# Editing a nanobody against the copper-sensing repressor CsoR

The starting design is a 118-residue nanobody that lies side-on against the helices of CsoR, a bacterial copper-sensing transcriptional repressor, using its framework as well as its CDR loops. All structures and changes in binding described here come from prediction, not from experiment.

Target sequence: MVEPYKSKLLTNIKKTKWLLETITKMIENERYCMDIAQQINAAEWFLKSSSNLILKSHLNSCAAHKLTSDNNKEKEEFIEELVKVFHISK

Starting nanobody: QVQLVESGGGLVQAGGSLRLSCAASGFSLDDYDVAWFRRAPGKEREFVAAIEGDEGSRFYTDSVKGRFTISRDHAKNTVSLQMNSLRPEDTAVYYCATLDVDDLDEYWGQGTRVTVSA

Predicted complex (target, then binder):
């Protein structure tokens, strides 16, 4: 990965770990289940944000070369990889 | 390590509004992800809302969605939390933090107290 996306991703993972730790404490303390669920939803948002950072890093490095390639087969194979990995297709 | 100062808390009746502020000095918030957390007495700090740096997305927990708005003011170097339609369940000390720190538990400031009376 390339900067600034690598550093931002590492930080985002650290905050996700903190939030998962908090969720564990809430479960152990028998907090209301909907409160726990809302914190789980926040953790999901952090993880989706992490995937977006990986995509941004890829598009600003290796992907830019492949997307501007004169080789249509190489370009299409790369586009299919993006669609598959980032769950863009149905 | 970056330091943030919370302000704008107070006592308000249910249905009222408050605007919290999160200010930085000595560095720019523009590139930082900023989040608001809250802690009711005897409970864990819990996530409330976040705004990503550089025109990034915003996130709200379901209990505050539609009532709270997080925003960034580049000129003032602040992040704000506009809290409308306040409920007694929103009573807590509110904290802001950048999400670019190694250990959030060492980073918590004094917070700003919000009390919502029935």
């Amino acid at each position: 990965m390339v900067e600034p996306y690598k550093s931002k991703l590492l930080t985002n993972i650290k905050k996700t770990k903190w939030l998962l730790e908090t969720i564990t404490k809430m479960i152990e303390n028998e907090r209301y289940c909907m409160d726990i669920a809302q914190q789980i939803n926040a953790a999901e948002w952090f993880l989706k944000s992490s995937s977006n950072l990986i995509l941004k890093s890829h598009l600003n490095s290796c992907a830019a070369h492949k997307l501007t390639s004169d080789n249509n087969k190489e370009k299409e194979e790369f586009i299919e990889e993006l669609v598959k990995v980032f769950h863009i297709s149905k | 390590q970056v330091q943030l100062v919370e302000s704008g808390g107070g006592l308000v009746q249910a249905g009222g509004s408050l605007r919290l502020s999160c200010a930085a000095s000595g560095f720019s918030l523009d590139d930082y992800d900023v989040a608001w957390f809250r802690r009711a007495p005897g409970k864990e700090r819990e996530f409330v809302a976040a705004i990503e740096g550089d025109e990034g997305s915003r996130f709200y927990t379901d209990s505050v969605k539609g009532r709270f708005t997080i925003s960034r003011d580049h000129a003032k170097n602040t992040v704000s939390l506009q809290m409308n339609s306040l409920r007694p369940e929103d009573t807590a000390v509110y904290y802001c933090a950048t999400l670019d720190v190694d250990d959030l538990d060492e980073y918590w400031g004094q917070g700003t107290r919000v009390t919502v009376s029935a």

Numbering runs sequentially along each chain, with no antibody scheme. The nanobody's Phe37, Arg45, Leu104 and Trp108 gather around target Trp18, while Phe47, Ala50 and Phe59 cover a hydrophobic patch formed by target Ala42, Trp45 and Phe46. Framework Glu44 and Glu46 form salt bridges with target Arg31. In CDR2, Asp54 pairs with target Lys8, and in CDR3, Asp102 pairs with target Lys14.

## Round 1: Ser28Thr + Leu99Phe + Asp103Thr

With Ser28Thr + Leu99Phe + Asp103Thr, the modelled interaction gets weaker. Of the original residues, only Leu99 has steady partners, target Lys15 and Phe46. The variant cannot be placed reliably on CsoR, so its contacts offer no explanation, and the starting design stays.

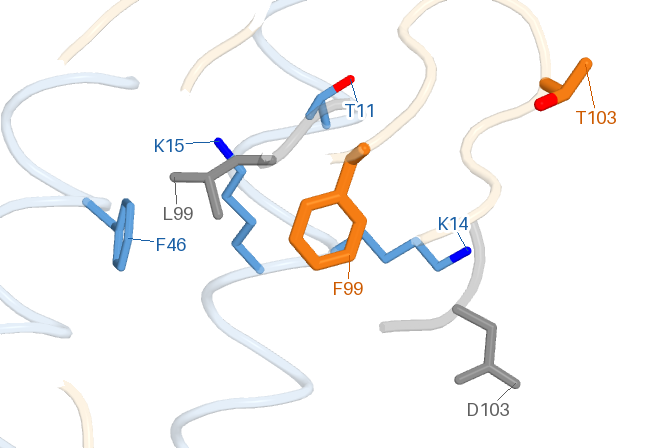
Leu99Phe and Asp103Thr near target Thr11, Lys14, Lys15 and Phe46, with old side chains gray, new ones orange and target residues blue. Each close-up shows one of several predicted models, with close polar atoms joined by dashes; the description keeps to bonds found in a majority of the models.

## Round 2: Phe59Val + Leu99Tyr

Phe59Val + Leu99Tyr also weakens the modelled interaction and is dropped. Phe59 lies against target Asn41, Ala42 and Trp45, a surface valine would probably cover less well, while tyrosine adds bulk at 99. The variant's pose is too uncertain to say which matters.

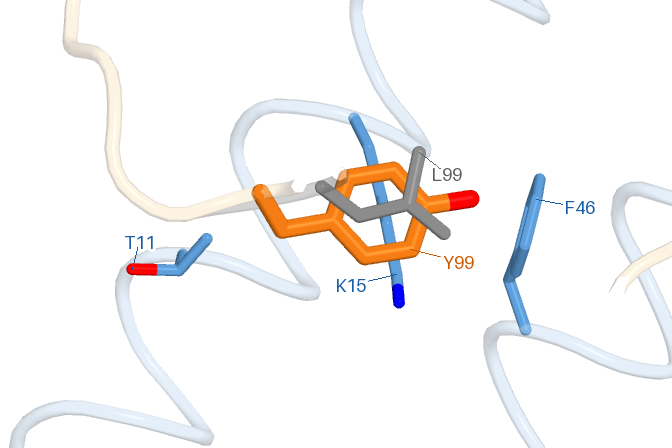
Leu99Tyr, laid onto the earlier pose, beside target Thr11, Lys15 and Phe46.

## Round 3: Ala50Asp + Leu99Phe

Ala50Asp + Leu99Phe makes the modelled interaction stronger, giving a new best design so far. Where Ala50 touched target Trp45, Asp50 forms a salt bridge with target Lys15 and rests against Phe46. Phe99 leaves target Phe46, spreads over Lys14, Lys15 and Trp18, and makes a backbone hydrogen bond with Thr11. Binder Leu104 and Asp105 lose their hold on target Trp18.

Giving Lys15 a countercharge is a plausible source of the gain, though the broader ring may contribute too.

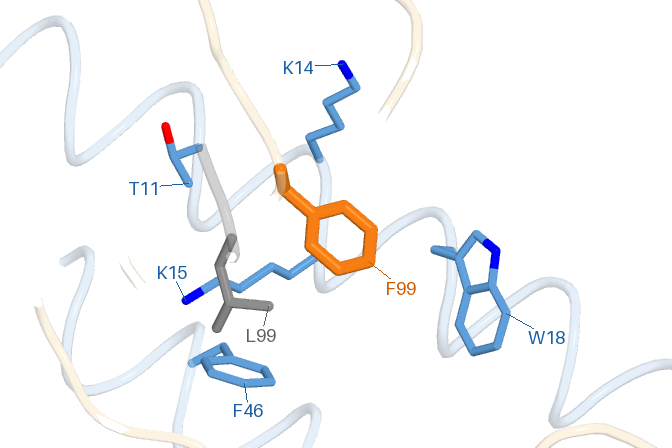
Leu99Phe among target Thr11, Lys14, Lys15, Trp18 and Phe46.

## Round 4: Asp50Asn + Asp54Ser + Phe59Thr

The modelled interaction weakens with Asp50Asn + Asp54Ser + Phe59Thr, so none is kept. Asn50 and Ser54 still reach target Lys15 and Lys8, but through hydrogen bonds in place of salt bridges. Thr59 keeps target Trp45 and loses Ala42. Lost charge pairing and thinner hydrophobic cover are both reasonable suspects.

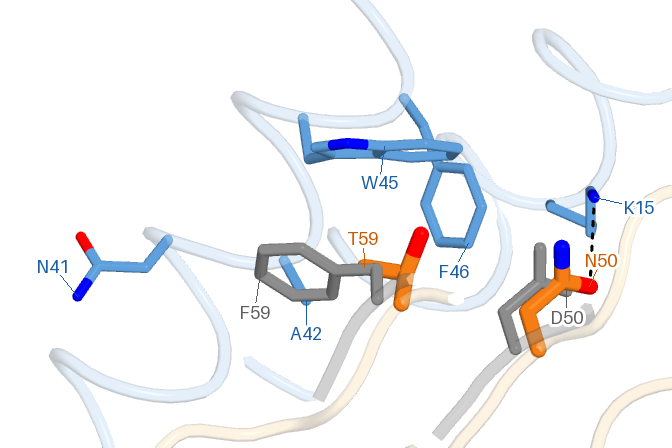
Asp50Asn and Phe59Thr with target Lys15, Asn41, Ala42, Trp45 and Phe46.

## Round 5: Asp50Ile + Phe59Glu

Asp50Ile + Phe59Glu leaves the modelled interaction much weaker and is discarded. Ile50 touches target Lys15, Trp45 and Phe46 but cannot balance the lysine's charge. Glu59 hydrogen-bonds to target Trp45 and gives up Ala42. The chemistry looks inverted, with hydrocarbon beside a lysine and a carboxylate on a largely nonpolar patch.

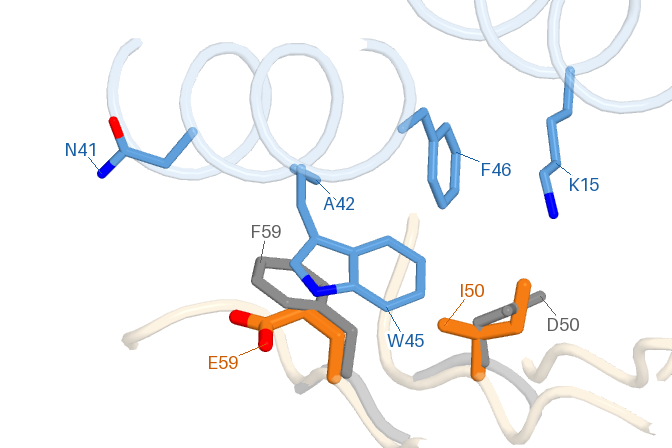
Asp50Ile and Phe59Glu beside target Lys15, Ala42, Trp45 and Phe46.

## Round 6: Asp54Glu + Asp105Gly

After Asp54Glu + Asp105Gly, the modelled interaction is about the same, and neither edit is adopted. Glu54 preserves the salt bridge to target Lys8, whose flexible side chain presumably accommodates either acid. Asp105 only grazes target Lys14, so glycine has little contact to lose.

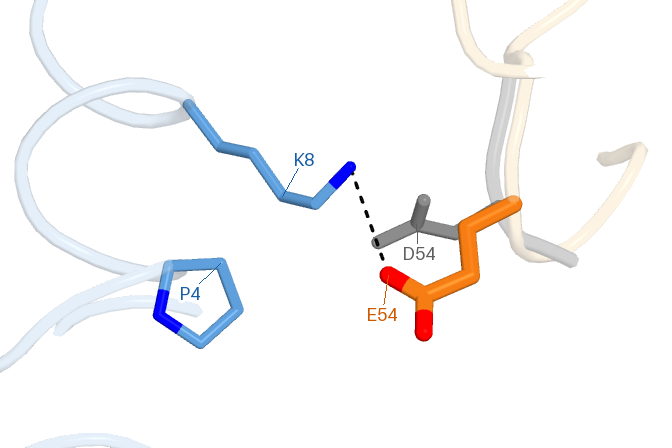
Asp54Glu next to target Pro4 and Lys8.

## Round 7: Asp100Tyr + Asp105Pro

Asp100Tyr + Asp105Pro makes little difference to the modelled interaction. Asp100's backbone hydrogen bond with target Lys14 disappears, and both new residues merely brush that lysine. These positions seem peripheral, and the round 3 design remains the best so far.

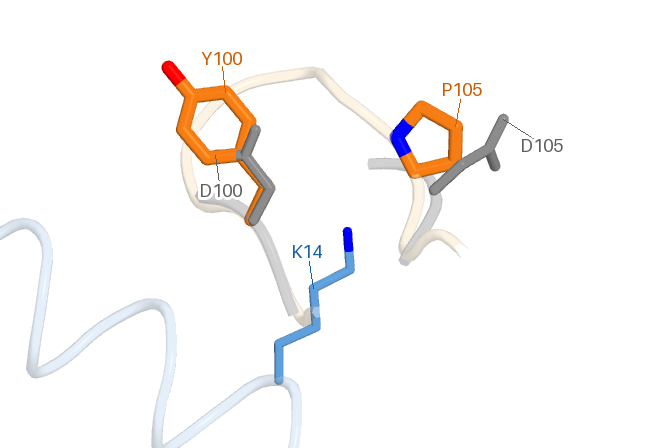
Asp100Tyr and Asp105Pro near target Lys14.

## Round 8: Glu52Asp + Phe99Pro + Asp103Leu

The modelled interaction holds roughly steady with Glu52Asp + Phe99Pro + Asp103Leu, which is not carried forward. The shorter Asp52 no longer lies against target Trp45, Pro99 retains only target Lys15 among the phenylalanine's partners, and residue 103 stays off the interface. The contacts do not explain why these losses cost so little.

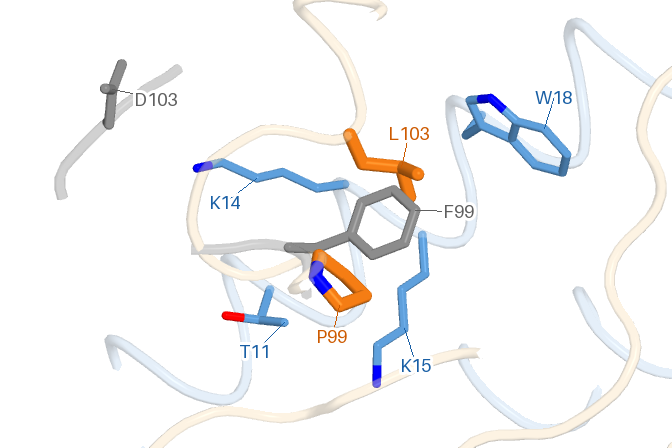
Phe99Pro and Asp103Leu with target Thr11, Lys14, Lys15 and Trp18.

## Round 9: Phe99Val + Leu104Asp

With Phe99Val + Leu104Asp, the modelled interaction gets stronger, and this becomes the best design so far. Val99 keeps target Lys14 and Trp18 but drops Thr11 and Lys15. Residue 104 goes from a backbone hydrogen bond with target Lys14 to a glancing touch.

The new contacts appear elsewhere. Binder Asp33 meets target Thr11, Ala97 meets target Trp18, and Arg45 trades that tryptophan for a backbone hydrogen bond with target Thr22. The interface may be settling differently, perhaps helped by extra negative charge near the lysines.

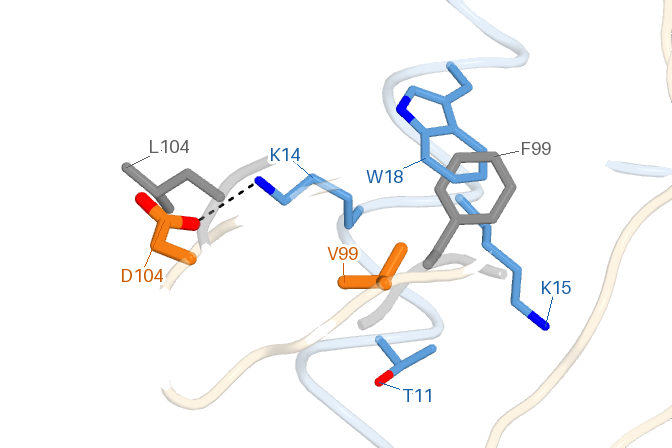
Phe99Val and Leu104Asp beside target Thr11, Lys14, Lys15 and Trp18.

## Round 10: Val99His + Val101Gln + Glu106Leu

Val99His + Val101Gln + Glu106Leu weakens the modelled interaction sharply and is rejected. His99 touches target Thr11 instead of Lys14 and Trp18. Gln101 abandons the valine's seat on target Ser7, Leu10 and Thr11. Leu106 still lies against target Trp18 but cannot accept its hydrogen bond as glutamate did. CDR3 thus loses both nonpolar and polar contacts, and any of the edits could be responsible.

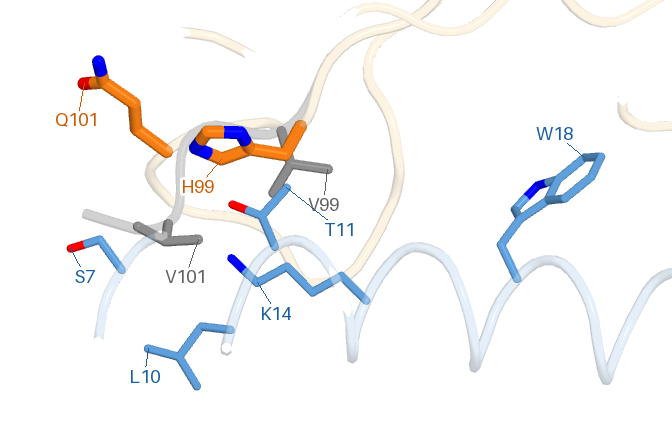
Val99His and Val101Gln among target Ser7, Leu10, Thr11, Lys14 and Trp18.

## Round 11: Val99Phe + Asp103Glu + Glu106Asp

A stronger modelled interaction follows Val99Phe + Asp103Glu + Glu106Asp, and all three enter the best design so far. Asp106 keeps the hydrogen bond to target Trp18 and adds a salt bridge with Lys14, so the shorter acid appears well placed to serve both. Phe99 adds target Thr11 to the valine's contacts. Residue 103 still has no steady partner and may be a passenger.

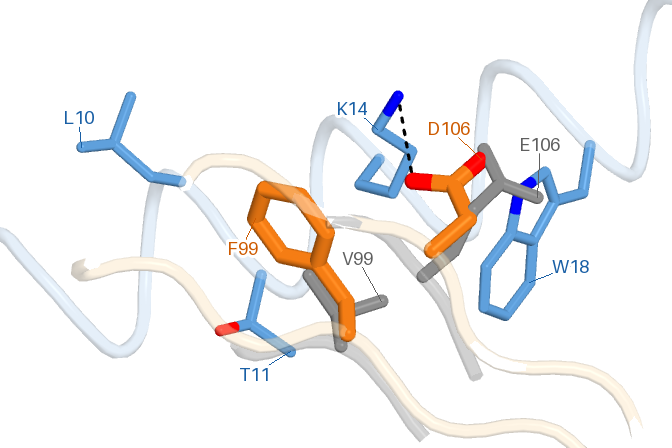
Val99Phe and Glu106Asp with target Leu10, Thr11, Lys14 and Trp18.

## Round 12: Phe99Leu + Asp106Arg

The modelled interaction becomes far weaker with Phe99Leu + Asp106Arg, and the pair is set aside. Arg106 loses the aspartate's links to target Lys14 and Trp18, plausibly because the lysine repels it. Leu99 touches target Lys15 in place of Thr11, Lys14 and Trp18, so both edits withdraw from the same patch.

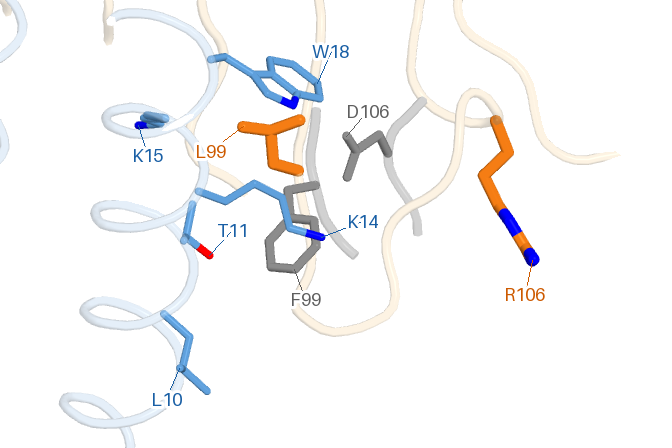
Phe99Leu and Asp106Arg near target Thr11, Lys14, Lys15 and Trp18.

## Round 13: Phe59Val + Thr98Gln + Asp106Glu

Phe59Val + Thr98Gln + Asp106Glu gives a weaker modelled interaction and is not kept. Val59 reaches target Trp45 but not Ala42, and Gln98 loses a faint contact with target Trp18. Glu106 holds that tryptophan without the salt bridge to target Lys14, which again suggests that the length of this acid matters.

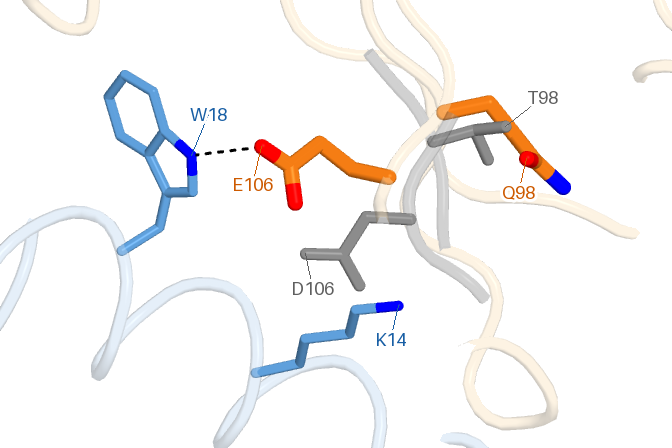
Asp106Glu and Thr98Gln beside target Lys14 and Trp18.

## Round 14: Phe59Tyr + Phe99Ile

Phe59Tyr + Phe99Ile leaves the modelled interaction essentially unchanged, so the round 11 design stands. Tyr59 covers target Ala42 and Trp45 as phenylalanine does, while Ile99 keeps target Thr11, Lys14 and Trp18 and adds Lys15. The salt bridge with target Lys14 passes from binder Asp106 to Asp104. Much the same chemistry survives, which probably explains the tie.

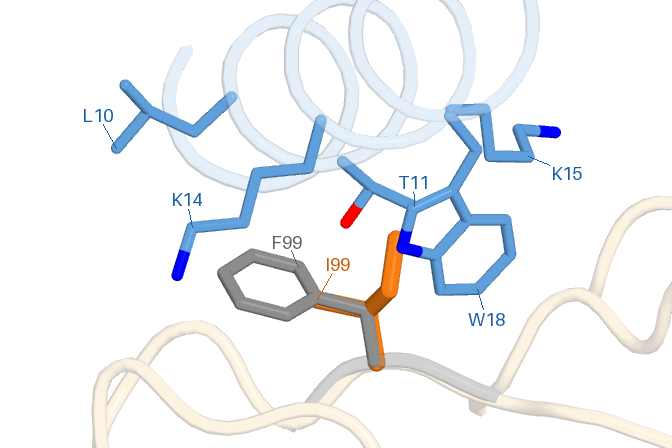
Phe99Ile among target Leu10, Thr11, Lys14, Lys15 and Trp18.

## Round 15: Glu52Asp + Arg58Thr

With Glu52Asp + Arg58Thr, the modelled interaction hardly moves, and neither edit is retained. Glu52 only skims target Trp45 in this design, so shortening it sacrifices little. Neither arginine nor threonine at 58 engages CsoR consistently.

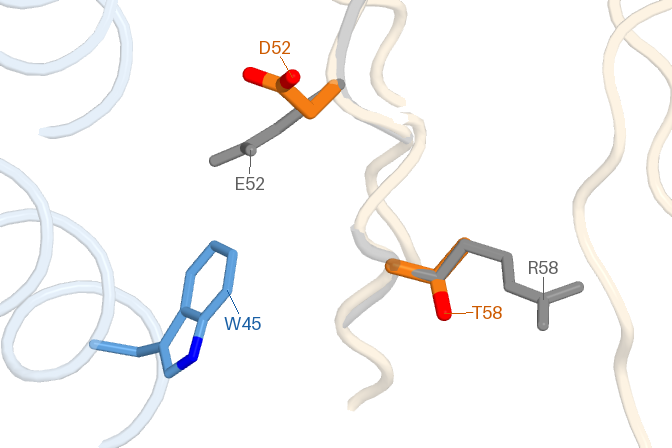
Glu52Asp and Arg58Thr near target Trp45.

## Round 16: Phe59Glu + Phe99Pro

Phe59Glu + Phe99Pro weakens the modelled interaction and goes no further. Pro99 keeps target Thr11, Lys14 and Trp18, whereas Glu59 again loses target Ala42 while hydrogen-bonding to Trp45. Since proline was tolerated in round 8, suspicion leans toward the missing ring at 59, although the surrounding sequence differs.

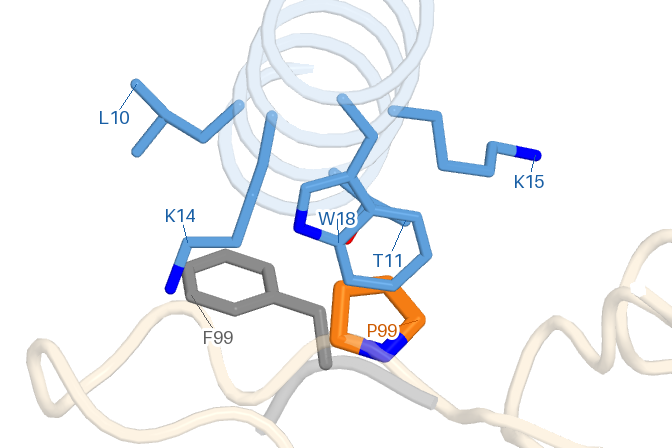
Phe99Pro with target Leu10, Thr11, Lys14, Lys15 and Trp18.

## Round 17: Asp33Gln + Asp50Trp

A much weaker modelled interaction comes with Asp33Gln + Asp50Trp, so both aspartates stay. In the best design so far, each forms a salt bridge with target Lys15. Gln33 scarcely reaches that lysine, and Trp50 lies on target Trp45 and Phe46 instead. Added aromatic contact apparently cannot make up for removing both countercharges, and the bulk of tryptophan may be a further burden.

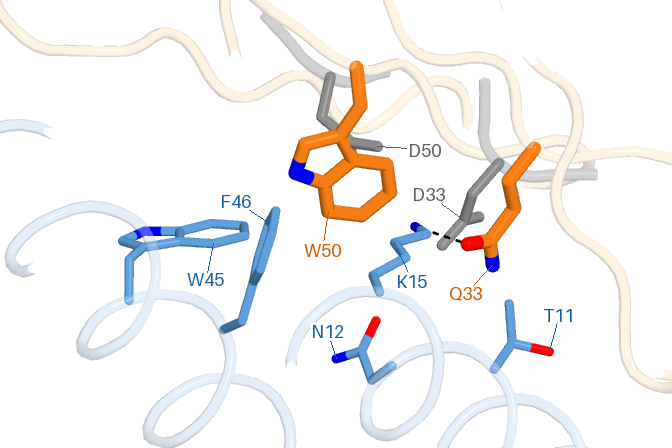
Asp33Gln and Asp50Trp beside target Thr11, Asn12, Lys15, Trp45 and Phe46.

## Round 18: Asp50Ala + Phe99Leu

Asp50Ala + Phe99Leu restores two starting residues, and the modelled interaction gets far weaker. The pose shifts, with Ala50 on target Trp45 and Leu99 over on target Trp45 and Phe46, away from Trp18. Target Lys15 loses its salt bridges to both Asp50 and the unedited Asp33, hinting that this cluster helps position the nanobody. The reversions are dropped.

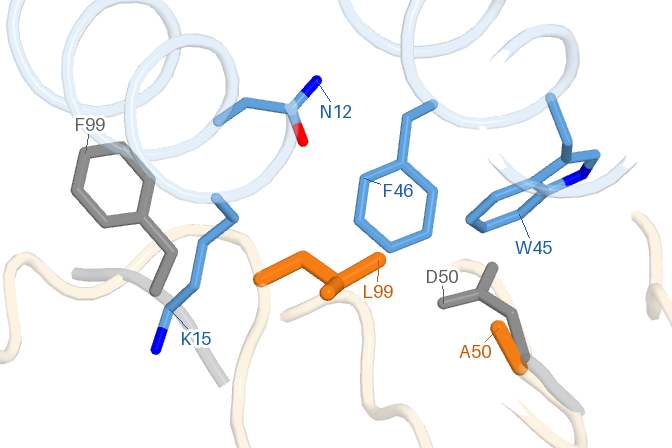
Phe99Leu and Asp50Ala, with the old binder laid onto the new pose, near target Asn12, Lys15, Trp45 and Phe46.

## Round 19: Asp50Ala + Asp104Leu

Asp50Ala + Asp104Leu greatly weakens the modelled interaction as well and is not adopted. Residue 104 makes little contact as either side chain. Ala50 exchanges target Lys15 and Phe46 for Trp45, and binder Phe47 loses target Leu19. With Phe99 still present, the missing salt bridge at 50 is the likeliest cause, though the lost charge at 104 could contribute.

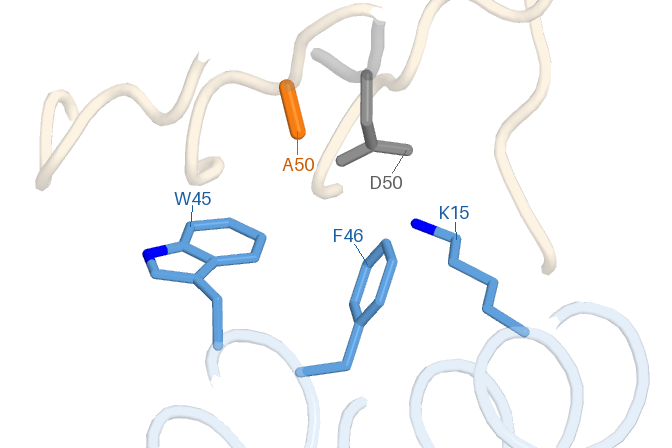
Asp50Ala beside target Lys15, Trp45 and Phe46.

## The final design

The best design overall comes from round 11 and carries Ala50Asp + Leu99Phe + Asp103Glu + Leu104Asp + Glu106Asp. Its modelled interaction is far stronger than that of the starting nanobody, and its interface is predicted with moderate confidence.

Final nanobody: QVQLVESGGGLVQAGGSLRLSCAASGFSLDDYDVAWFRRAPGKEREFVADIEGDEGSRFYTDSVKGRFTISRDHAKNTVSLQMNSLRPEDTAVYYCATFDVDEDDDYWGQGTRVTVSA

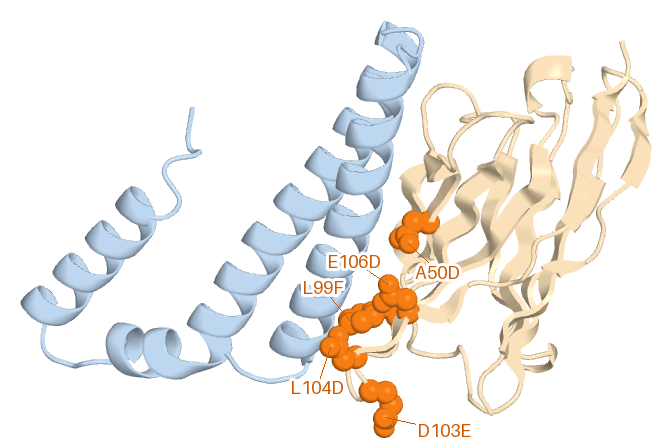
The whole final complex, with CsoR pale blue, the nanobody pale orange and side chains that differ from the start as orange spheres.

## What CsoR wants from a binder

The predictions favor acids facing the target's lysines and nonpolar cover over its tryptophans. Because the edits came in groups, each preference is an inference. The most consistent is aspartate at binder position 50, which joins Asp33 on target Lys15: every variant that replaces it fares worse. Aspartate at 106 suits target Lys14 and Trp18 together, and either acid at 54 serves target Lys8.

Binder position 59 favors phenylalanine or tyrosine across target Ala42 and Trp45. Position 99 is more permissive, with phenylalanine, isoleucine and valine all reaching target Lys14 and Trp18 in well-placed designs, while Val101 covers target Ser7 and Leu10. The framework, never edited, supplies Phe37 and Trp108 on target Trp18, Phe47 on the hydrophobic patch, and Glu44 and Glu46 on target Arg31. Binder positions 52, 58, 100, 103 and 105 appear to tolerate change.

The predictions argue against neutralizing the acids around target Lys15, placing a positive charge at binder position 106, swapping the ring at 59 for a small or acidic side chain, and making 99 and 101 polar together.